Binding the helix, loop and strand surface of NapD with an antibody Fv

A surface rich in alanine offers a binder little more than methyl groups and backbone to hold, while acidic side chains are costly to take out of water unless they find a polar partner. This site on the bacterial chaperone NapD poses both problems: alanine-rich helical surface lies beside loops and strands that carry aspartate and glutamate.

The target sequence is: MDISGLIIDTQEGAMDRVAAAVAALDGVEILRTVEPSRLLALVEADGIDPSMQLTEQIWAIPGVAAINLTCHYHDVEGDDDRRAGGAASLVDRIAPGRR

The starting antibody Fv is: VH: QVQLVQSGAEVKKPGSSVKVSCKASGGSIIYEVIGWVRQAPGQGLEWVGSVIPFFDIANYARKFQGRVTITADKSSNIAYMELTSLRFEDTAVYYCARVQVTTDSGGRYHKTAAMDVWGQGTTVTVSS VL: QSALTQPPSASGSPGQSVTISCTGTYNDVRLLKYVSWYQQHAGKVPKLMIFEVSKRPSGVPDRFSGSKSGNTASLTVSGLQAEDEADYYCSSLGKTRSDQVFGGGTKLTVL

Predicted structure:
């Protein structure tokens, strides 16, 4: 399983639409918005190819201006479901002190 | 505000196919998650699958893999569910519904399991 | 067989409280994270009553409440009324994020 943190910059006025569209994708969650037009997304996928596909799909949304990978985590233990905070642990690395 | 209106009842023979439509009004479904749920007579609700029209991404419950195709026409604001190789056990009411994407005050967006807008249902009867 | 188990029936007299359970058949912290409850009167479409375990959509009376403890979610209907007689379904995400699962449903009878 692969977990990635993305920063998505949007065109002005498109942030909420882009956020909702991104969150509709399986394995993607918007963790917070940064006004006026920046999103912090968490992407969880079964491998690098599905993760890259999700990123390409995000690029296709009208109003996306840039996507930057902030971190990438590959769970080598194979039992990440018991650590319900696998995504929360990644968030601590991407955005320490997140509220 | 969004309303979902489904196509009318159908009577089909075993081995044939059915295609149910789900038209949205009062808002666009292009970025929504449209789910399909069925209910056989006297039975409970059963998940069939979903589509996200903009991305043309469909997902199917394992039970229906290979027999179901869920699509959408973005320009007409219509989602479709097609079920092939019909059996008597496929007799059911088929519903489309919008799967909720919710936000909170912190700007978090996530997809929930909840379906907050439902179509009226389409009765499909498979009989010889 | 569903990943969510509900009792097939429940009953109560007007004014009483009734609790309907929804228990996961396996332990997964995600199975009951986003539990929803639907009310369905005979011949009608399902209506969302509770989402995200305990939240009520606008227009749903506050006598409907949801909770979760351990591997069991609960719907409580207080101040039971005749119009509450219906089938009630829980739902949540399945093992994969693209799947949804429903409980088998509970027929609530108002005596």
């Amino acid at each position: 399983m692969d977990i990635s943190g993305l920063i998505i910059d949007t065109q002005e006025g498109a942030m909420d639409r882009v956020a909702a569209a991104v969150a509709a994708l399986d394995g993607v969650e918007i963790l917070r918005t940064v006004e006026p037009s920046r999103l912090l997304a968490l992407v969880e996928a079964d491998g690098i190819d599905p993760s890259m596909q999700l990123t390409e799909q995000i690029w296709a949304i009208p109003g996306v201006a840039a996507i930057n990978l902030t971190c990438h985590y590959h769970d080598v233990e194979g039992d990440d479901d018991r650590r319900a905070g696998g995504a929360a642990s990644l968030v601590d690395r991407i955005a320490p002190g997140r509220r | 505000q969004v309303q979902l209106v489904q196509s009318g009842a159908e009577v089909k023979k075993p081995g044939s196919s059915v295609k149910v439509s789900c038209k949205a009004s009062g808002g666009s479904i292009i970025y929504e998650v449209i789910g399909w749920v069925r209910q056989a007579p006297g039975q409970g609700l059963e998940w069939v699958g979903s589509v996200i029209p903009f991305f043309d991404i469909a997902n199917y419950a394992r039970k229906f893999q290979g027999r179901v195709t869920i699509t959408a026409d973005k320009s007409s604001n219509i989602a479709y569910m097609e079920l092939t190789s019909l059996r008597f056990e496929d007799t059911a009411v088929y519903y489309c519904a919008r799967v909720q994407v919710t936000t909170d005050s912190g700007g978090r967006y996530h997809k929930t399991a909840a379906m907050d807008v439902w179509g009226q249902g389409t009765t499909v009867t498979v009989s010889s | 067989q569903s990943a969510l188990t509900q009792p097939p029936s429940a009953s109560g007299s007007p004014g009483q409280s009734v609790t309907i359970s929804c228990t996961g058949t396996y332990n997964d912290v995600r199975l009951l994270k986003y539990v929803s409850w639907y009310q369905q009167h005979a011949g009608k479409v399902p209506k969302l009553m509770i989402f995200e375990v305990s939240k009520r959509p606008s227009g749903v009376p506050d006598r409907f409440s949801g909770s979760k403890s351990g591997n069991t979610a609960s719907l409580t209907v207080s101040g039971l009324q005749a119009e509450d007689e219906a089938d009630y379904y829980c739902s949540s995400l399945g093992k994969t994020r693209s799947d949804q699962v429903f409980g088998g449903g509970t027929k609530l009878t108002v005596l």

Every structure and outcome described here is a computed prediction rather than a measurement. Binder residues are marked HC (heavy chain) or LC (light chain) and numbered sequentially along each chain; unmarked residues belong to NapD.

At the start, HC Tyr31 lies against Arg17, Ala21 and Pro62, while HC Val33, HC Ile52 and HC Val101 gather around Ala24. HC Phe54 and HC Phe55 cover the patch around Ile61, and the third heavy-chain loop reaches Asp16 and the strand from Glu29 to Leu31.

It is through HC His110→Lys/HC Lys111→Arg that the binder is first modified, and its predicted affinity rises sharply. HC Lys110 rests against Glu29 as the histidine did, and HC Arg111 keeps the hydrogen bond to the Ala24 backbone. LC Ser98 gains a hydrogen bond to Asp26, while HC Val101 leaves Ala24. A more dependable positive charge may suit this acidic neighbourhood, although neither substitution is isolated. Both are carried forward in the running best.

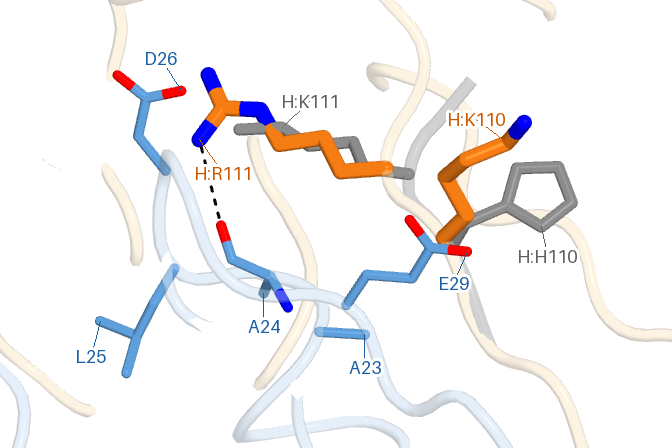
HC His110→Lys/HC Lys111→Arg beside Ala24, Asp26 and Glu29, with old side chains in gray, new ones in orange and NapD residues in blue. Here and below, any dashes link polar atoms that lie close in one sampled model; the discussion ignores those that don't recur across predictions.

The HC Tyr31→Arg/HC Arg108→Tyr candidate's predicted affinity decreases greatly. In the running best, the tyrosine lies against Arg17 and Ala21, and the arginine against Leu31. The candidate cannot be placed reliably, so its contacts are unknown, though an arginine next to Arg17 could be repelled.

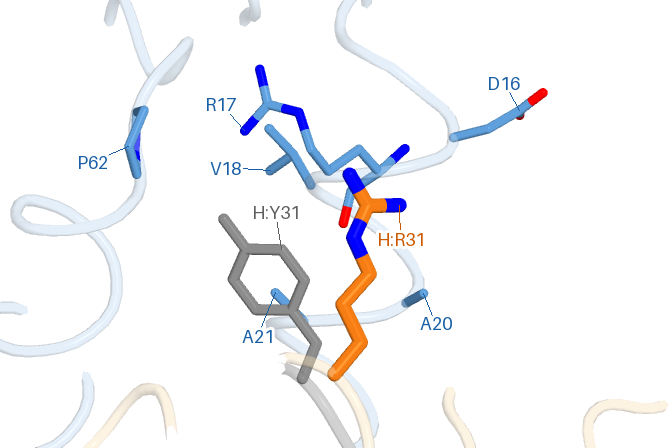
HC Tyr31→Arg near NapD Arg17 and Ala21, with the candidate laid onto the earlier design's pose.

If the running best is edited by HC Tyr31→Leu/HC Phe55→Lys, it is expected to bind much less strongly. No trustworthy arrangement of the complex emerges. The substitutions remove one ring from Arg17 and Ala21 and another from Leu25, Gln57 and Ile61, a largely nonpolar patch where a lysine's charge is probably unwelcome.

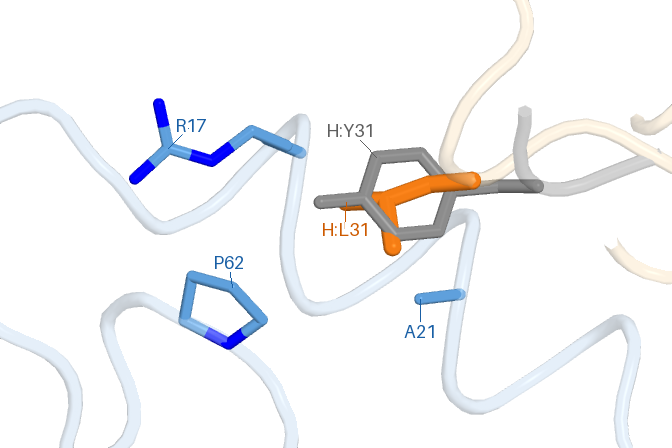
HC Tyr31→Leu with NapD Arg17, Ala21 and Pro62.

Through HC Phe55→Asp/HC Gly107→Asn, the binder's modelled affinity falls steeply. Its position on NapD becomes uncertain. A carboxylate would be a poor replacement for the ring against Leu25 and Ile61. The glycine only grazes the strand from Ile30 to Thr33, but may permit a loop shape that asparagine disturbs.

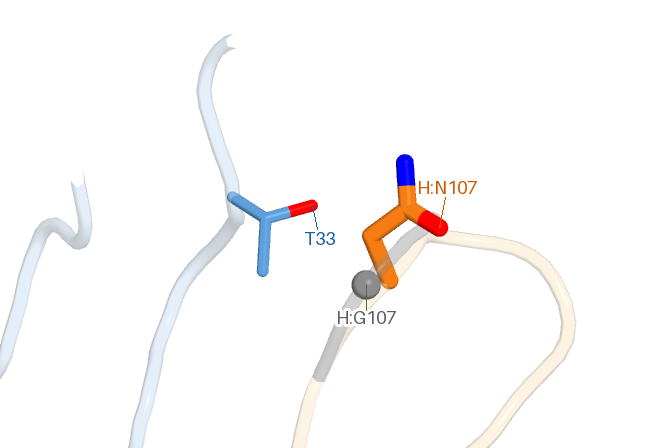
HC Gly107→Asn with NapD Thr33.

The HC Tyr31→Phe/LC Arg97→Ile candidate's computed affinity decreases markedly. The phenylalanine preserves the packing against Arg17 and Ala21, whereas the isoleucine gives up a salt bridge to Glu44 and sits against Asp26. Either the missing hydroxyl or a hydrocarbon side chain among acids could account for the loss.

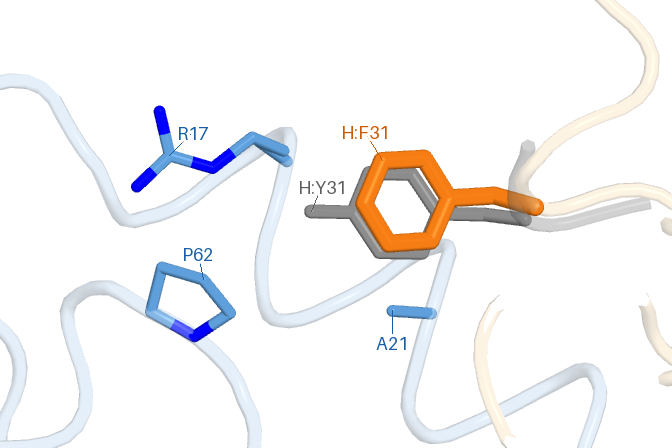
HC Tyr31→Phe with NapD Arg17, Ala21 and Pro62.

If the binder receives HC Ile52→Val/LC Ser98→Ala, it is predicted to bind far more weakly. Isoleucine reaches both Ala24 and Leu25, but valine, one carbon shorter, only brushes Ala24. The alanine loses the serine's hydrogen bond to Asp26. LC Arg97 gains a salt bridge to that aspartate, apparently too little to compensate.

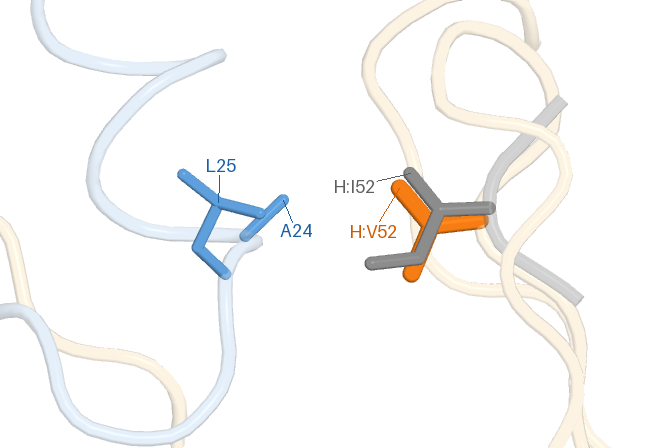
HC Ile52→Val with NapD Ala24 and Leu25.

It is through HC Phe54→Tyr/HC Tyr109→Thr that the next candidate differs, and its predicted affinity falls. HC Tyr54 keeps Ile61 but exchanges Ala60 and Pro62 for Ala21. HC Thr109 retains the main-chain hydrogen bond with Ile30, yet loses the bond to Asp16 and the packing on Ala19, Ala20 and Ile30, a likely cost of its short reach. Elsewhere, HC Tyr31 shifts from Arg17 to Ala20, and HC Arg111 meets Asp26.

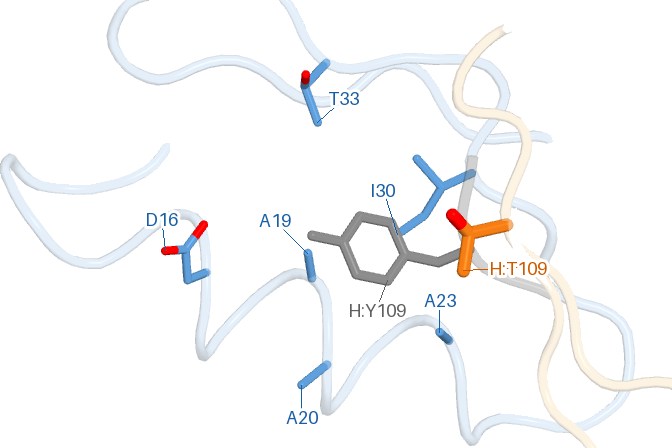
HC Tyr109→Thr with NapD Asp16, Ala19, Ala20 and Ile30.

The HC Ile52→Leu/HC Ile57→Trp candidate's expected affinity decreases greatly. No dependable binding geometry is found. Leucine branches differently and may not reproduce the fit against Ala24 and Leu25, while tryptophan adds considerable bulk where HC Ile57 only skims Leu25 and Gln57.

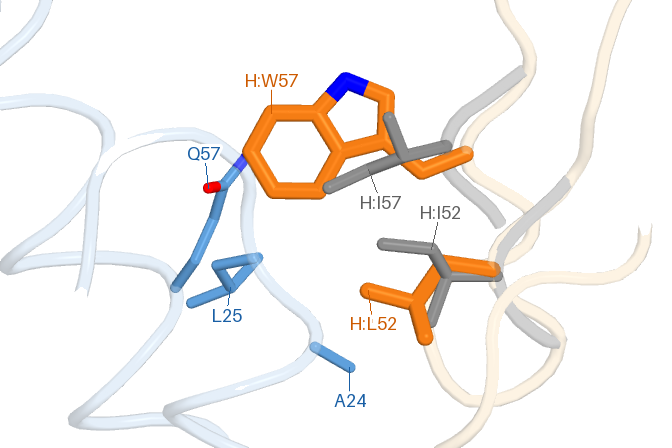
HC Ile52→Leu/HC Ile57→Trp near NapD Ala24, Leu25 and Gln57, with the candidate laid onto the earlier design's pose.

If edited by HC Tyr31→Lys/HC Tyr109→Phe, the binder is predicted to hold NapD much less strongly. The complex is too uncertain for new contacts to be read. Lysine would bring positive charge to the ring's place beside Arg17, and phenylalanine lacks the hydroxyl that bonds to Asp16; either could matter.

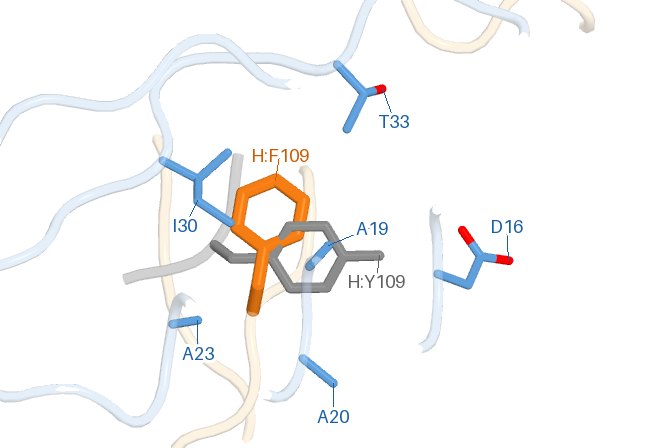
HC Tyr109→Phe with NapD Asp16, Ala19, Ala20 and Ile30.

Through HC Val101→Glu/HC Lys110→Gln, computed affinity drops a long way. This candidate also lacks a reliable placement. An acid replaces a valine that lightly touches Ala23, and the lysine against Glu29 becomes neutral. Both substitutions make the loop less positive, which plausibly suits an acidic surface poorly.

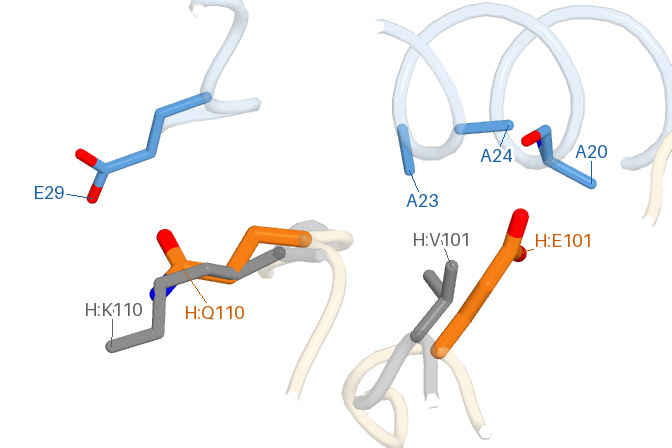
HC Val101→Glu/HC Lys110→Gln with NapD Ala23, Ala24 and Glu29.

The LC Arg97→His/LC Ser98→Gly candidate's predicted affinity increases. The histidine gives up the salt bridge to Glu44 and settles against Asp26, while the glycine hydrogen-bonds to Asp26 through its backbone. HC Val101 now packs against Ala23 and Ala24, and HC Arg111 against Asp26, suggesting that the smaller residues allow closer seating. That salt bridge is thus dispensable here, and its loss alone may not explain the earlier isoleucine result. Both substitutions join the running best.

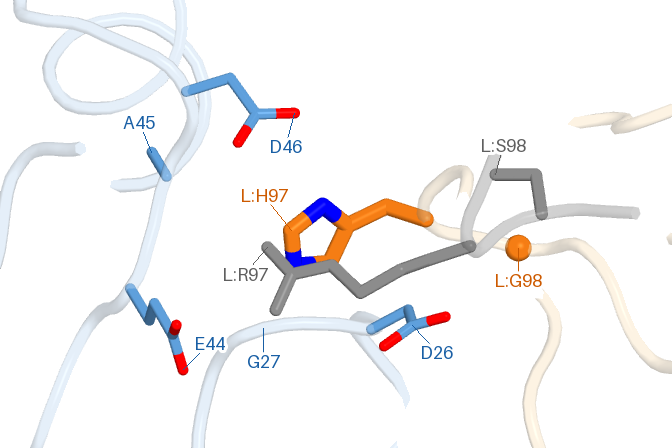
LC Arg97→His/LC Ser98→Gly with NapD Asp26, Gly27 and Glu44.

If this binder is edited by HC Phe54→Leu/HC Phe55→Leu, it is expected to bind more strongly. HC Leu54 keeps Ile61 and Pro62 but releases Ala60; HC Leu55 takes up Ala60 and keeps Ile61, leaving Leu25 and Gln57. LC His97 gains a hydrogen bond to the Glu44 backbone, and HC Val101 loses Ala23. Leucines may fit around Ile61 better than rigid rings while remaining nonpolar. The pair is carried forward.

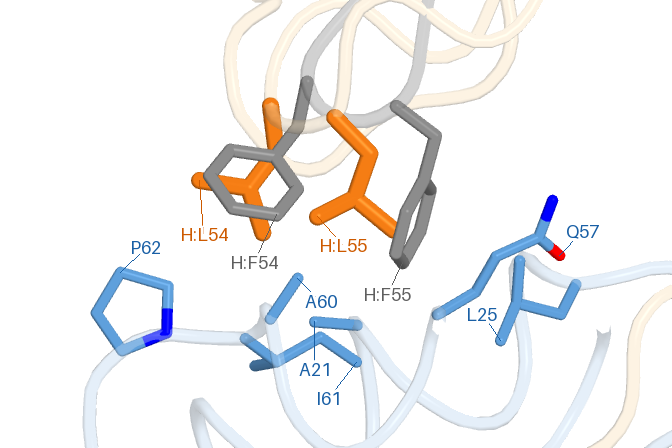
HC Phe54→Leu/HC Phe55→Leu with NapD Leu25, Gln57, Ala60, Ile61 and Pro62.

It is through HC Gly106→Leu/HC Tyr109→Leu that the running best is next modified, and its modelled affinity falls sharply. HC Leu109 keeps the main-chain bond with Ile30 and touches Ala19 and Ala23, but loses Asp16 and the packing on Ala20 and Ile30. HC Leu106 meets NapD's Arg98, whereas the glycine skirts Leu31 to Thr33. HC Leu54 leaves Ile61, HC Leu55 leaves Ala60, and LC His97 moves its bond from the Glu44 backbone to that of Asp26, suggesting a shift across the interface.

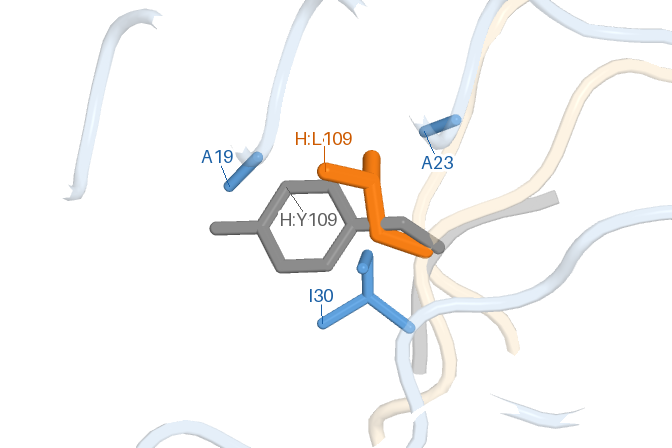
HC Tyr109→Leu near NapD Ala19, Ala23 and Ile30, with the old binder laid onto the new pose.

The HC Arg111→Lys/LC His97→Phe candidate's predicted affinity decreases steeply. It has no credible pose to compare with the running best, where the arginine bonds to the backbone of Ala23 and Ala24, the histidine bonds to that of Glu44, and both touch Asp26. Phenylalanine's ring cannot supply the histidine's hydrogen bond, and lysine lacks arginine's broad guanidinium group, so preserving charge and aromaticity seems insufficient.

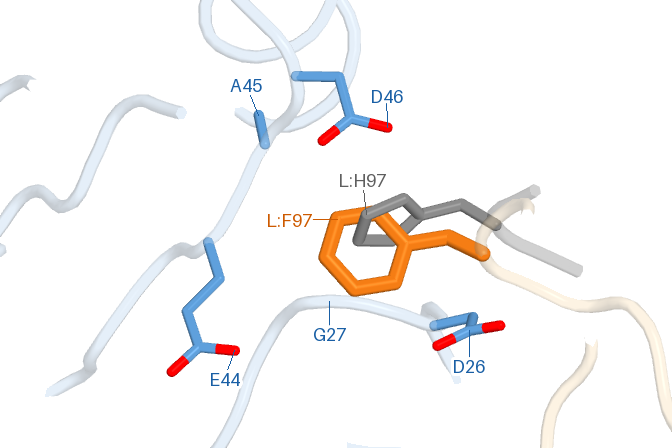
LC His97→Phe near NapD Asp26 and Glu44, with the candidate laid onto the earlier design's pose.

If the binder takes HC Leu55→Met/LC Lys33→Trp, it is predicted to bind far less strongly. Methionine keeps Ile61 and trades Ala60 for Leu25 and Gln57, recovering the original phenylalanine's partners. Tryptophan forfeits the lysine's salt bridge to Glu44 and finds no lasting contact. The lost ion pair is a plausible cause, though the methionine may contribute.

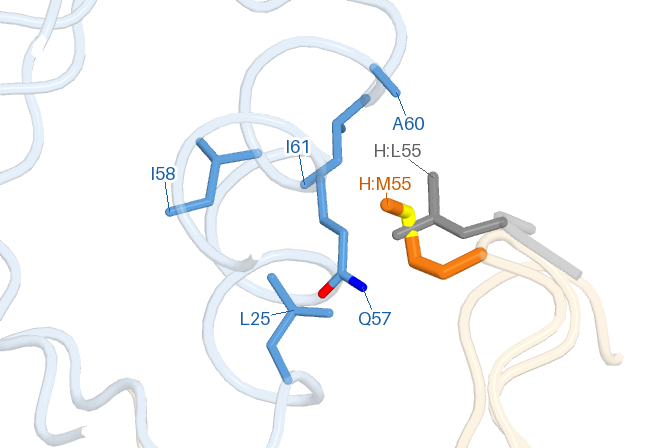
HC Leu55→Met with NapD Leu25, Gln57, Ala60 and Ile61.

Through HC Tyr109→Phe/LC Val29→Ser, expected affinity falls greatly. The phenylalanine still meets Ala19 and Ile30 and keeps the main-chain bond, but loses Asp16 and Ala20. The serine scarcely reaches Glu44 or Met1, the valine's packing partner. Again HC Leu54 leaves Ile61, HC Leu55 leaves Ala60, and LC His97 switches to the Asp26 backbone. New contacts from HC Leu54 to Ala21 and HC Val101 to Ala23 evidently do not compensate. The tyrosine hydroxyl may help to hold the binder in register.

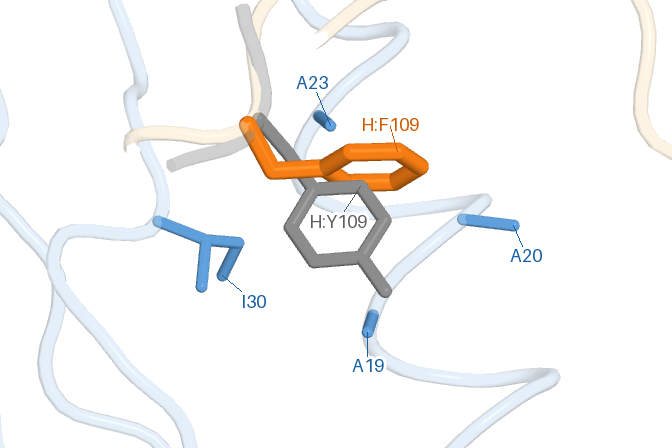
HC Tyr109→Phe near NapD Ala19, Ala20 and Ile30, with the old binder laid onto the new pose.

The HC Val101→Pro/LC Lys95→Leu candidate's computed affinity decreases markedly. Its binding mode is unresolved. Proline could distort the loop where valine rests on Ala24. The lysine has no persistent partner on NapD, so contacts cannot explain any part it plays.

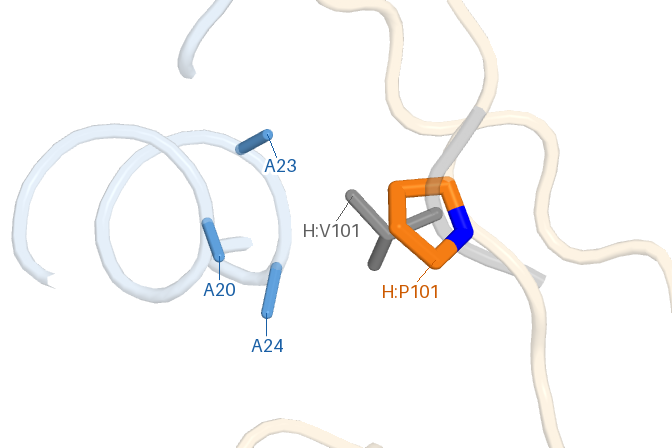
HC Val101→Pro with NapD Ala20, Ala23 and Ala24.

If the running best is edited by HC Arg111→Gln/LC Gly98→Leu, it is expected to bind much more weakly. No firm placement is obtained. Glutamine shortens and neutralises the side chain that reaches Ala24 and Asp26, and leucine may crowd the spot where the glycine backbone bonds to Asp26.

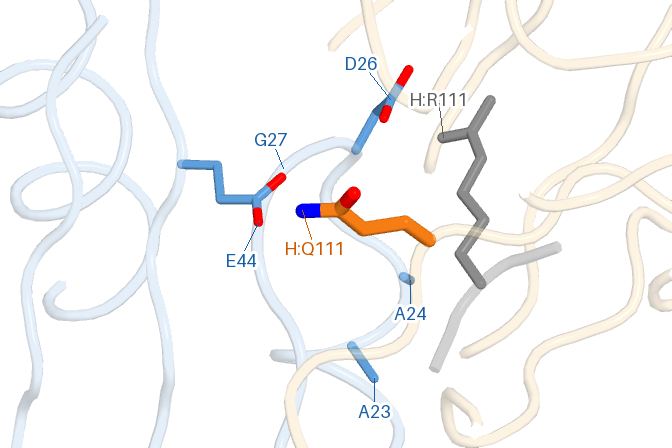
HC Arg111→Gln near NapD Ala23, Ala24 and Asp26, with the candidate laid onto the earlier design's pose.

The best design overall carries HC Phe54→Leu/HC Phe55→Leu/HC His110→Lys/HC Lys111→Arg/LC Arg97→His/LC Ser98→Gly. Its interface is modelled with confidence, and its predicted binding is far stronger than that of the starting Fv.

Its sequence is: VH: QVQLVQSGAEVKKPGSSVKVSCKASGGSIIYEVIGWVRQAPGQGLEWVGSVIPLLDIANYARKFQGRVTITADKSSNIAYMELTSLRFEDTAVYYCARVQVTTDSGGRYKRTAAMDVWGQGTTVTVSS VL: QSALTQPPSASGSPGQSVTISCTGTYNDVRLLKYVSWYQQHAGKVPKLMIFEVSKRPSGVPDRFSGSKSGNTASLTVSGLQAEDEADYYCSSLGKTHGDQVFGGGTKLTVL

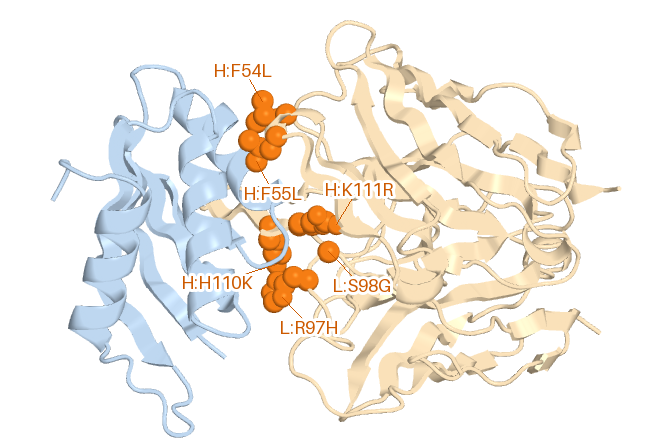
The whole final complex, with NapD in pale blue, the binder in pale orange and side chains that differ from the start as orange spheres.

The predictions favor closely fitted nonpolar side chains over NapD's helices: leucines at HC 54 and HC 55 around Ile61, isoleucine at HC 52 against Ala24 and Leu25, and valine at HC 101, which shares Ala24 with the unvaried HC Val33. They favor tyrosine where packing and hydrogen bonding coincide. In the best design, HC Tyr31 both lies against and bonds to Arg17, and HC Tyr109 links Asp16, the helical alanines and Ile30.

Along the acidic stretch, they favor positive or hydrogen-bonding partners: HC Lys110 beside Glu29, HC Arg111 on the backbone of Ala23 and Ala24, and salt bridges from HC Arg108 to Glu29, LC Arg30 to Asp26 and LC Lys33 to Glu44. Close to Asp26, a compact histidine and glycine at LC 97 and LC 98 are preferred to arginine and serine, so fit appears to matter as well as charge.

They disfavor charge at HC 55, replacement of either tyrosine, reshaping at HC 52, a less positive third heavy-chain loop, and hydrophobic residues in place of the light chain's polar contacts. Because every substitution is tested with a partner, these preferences are firmer for the pairs than for any single position.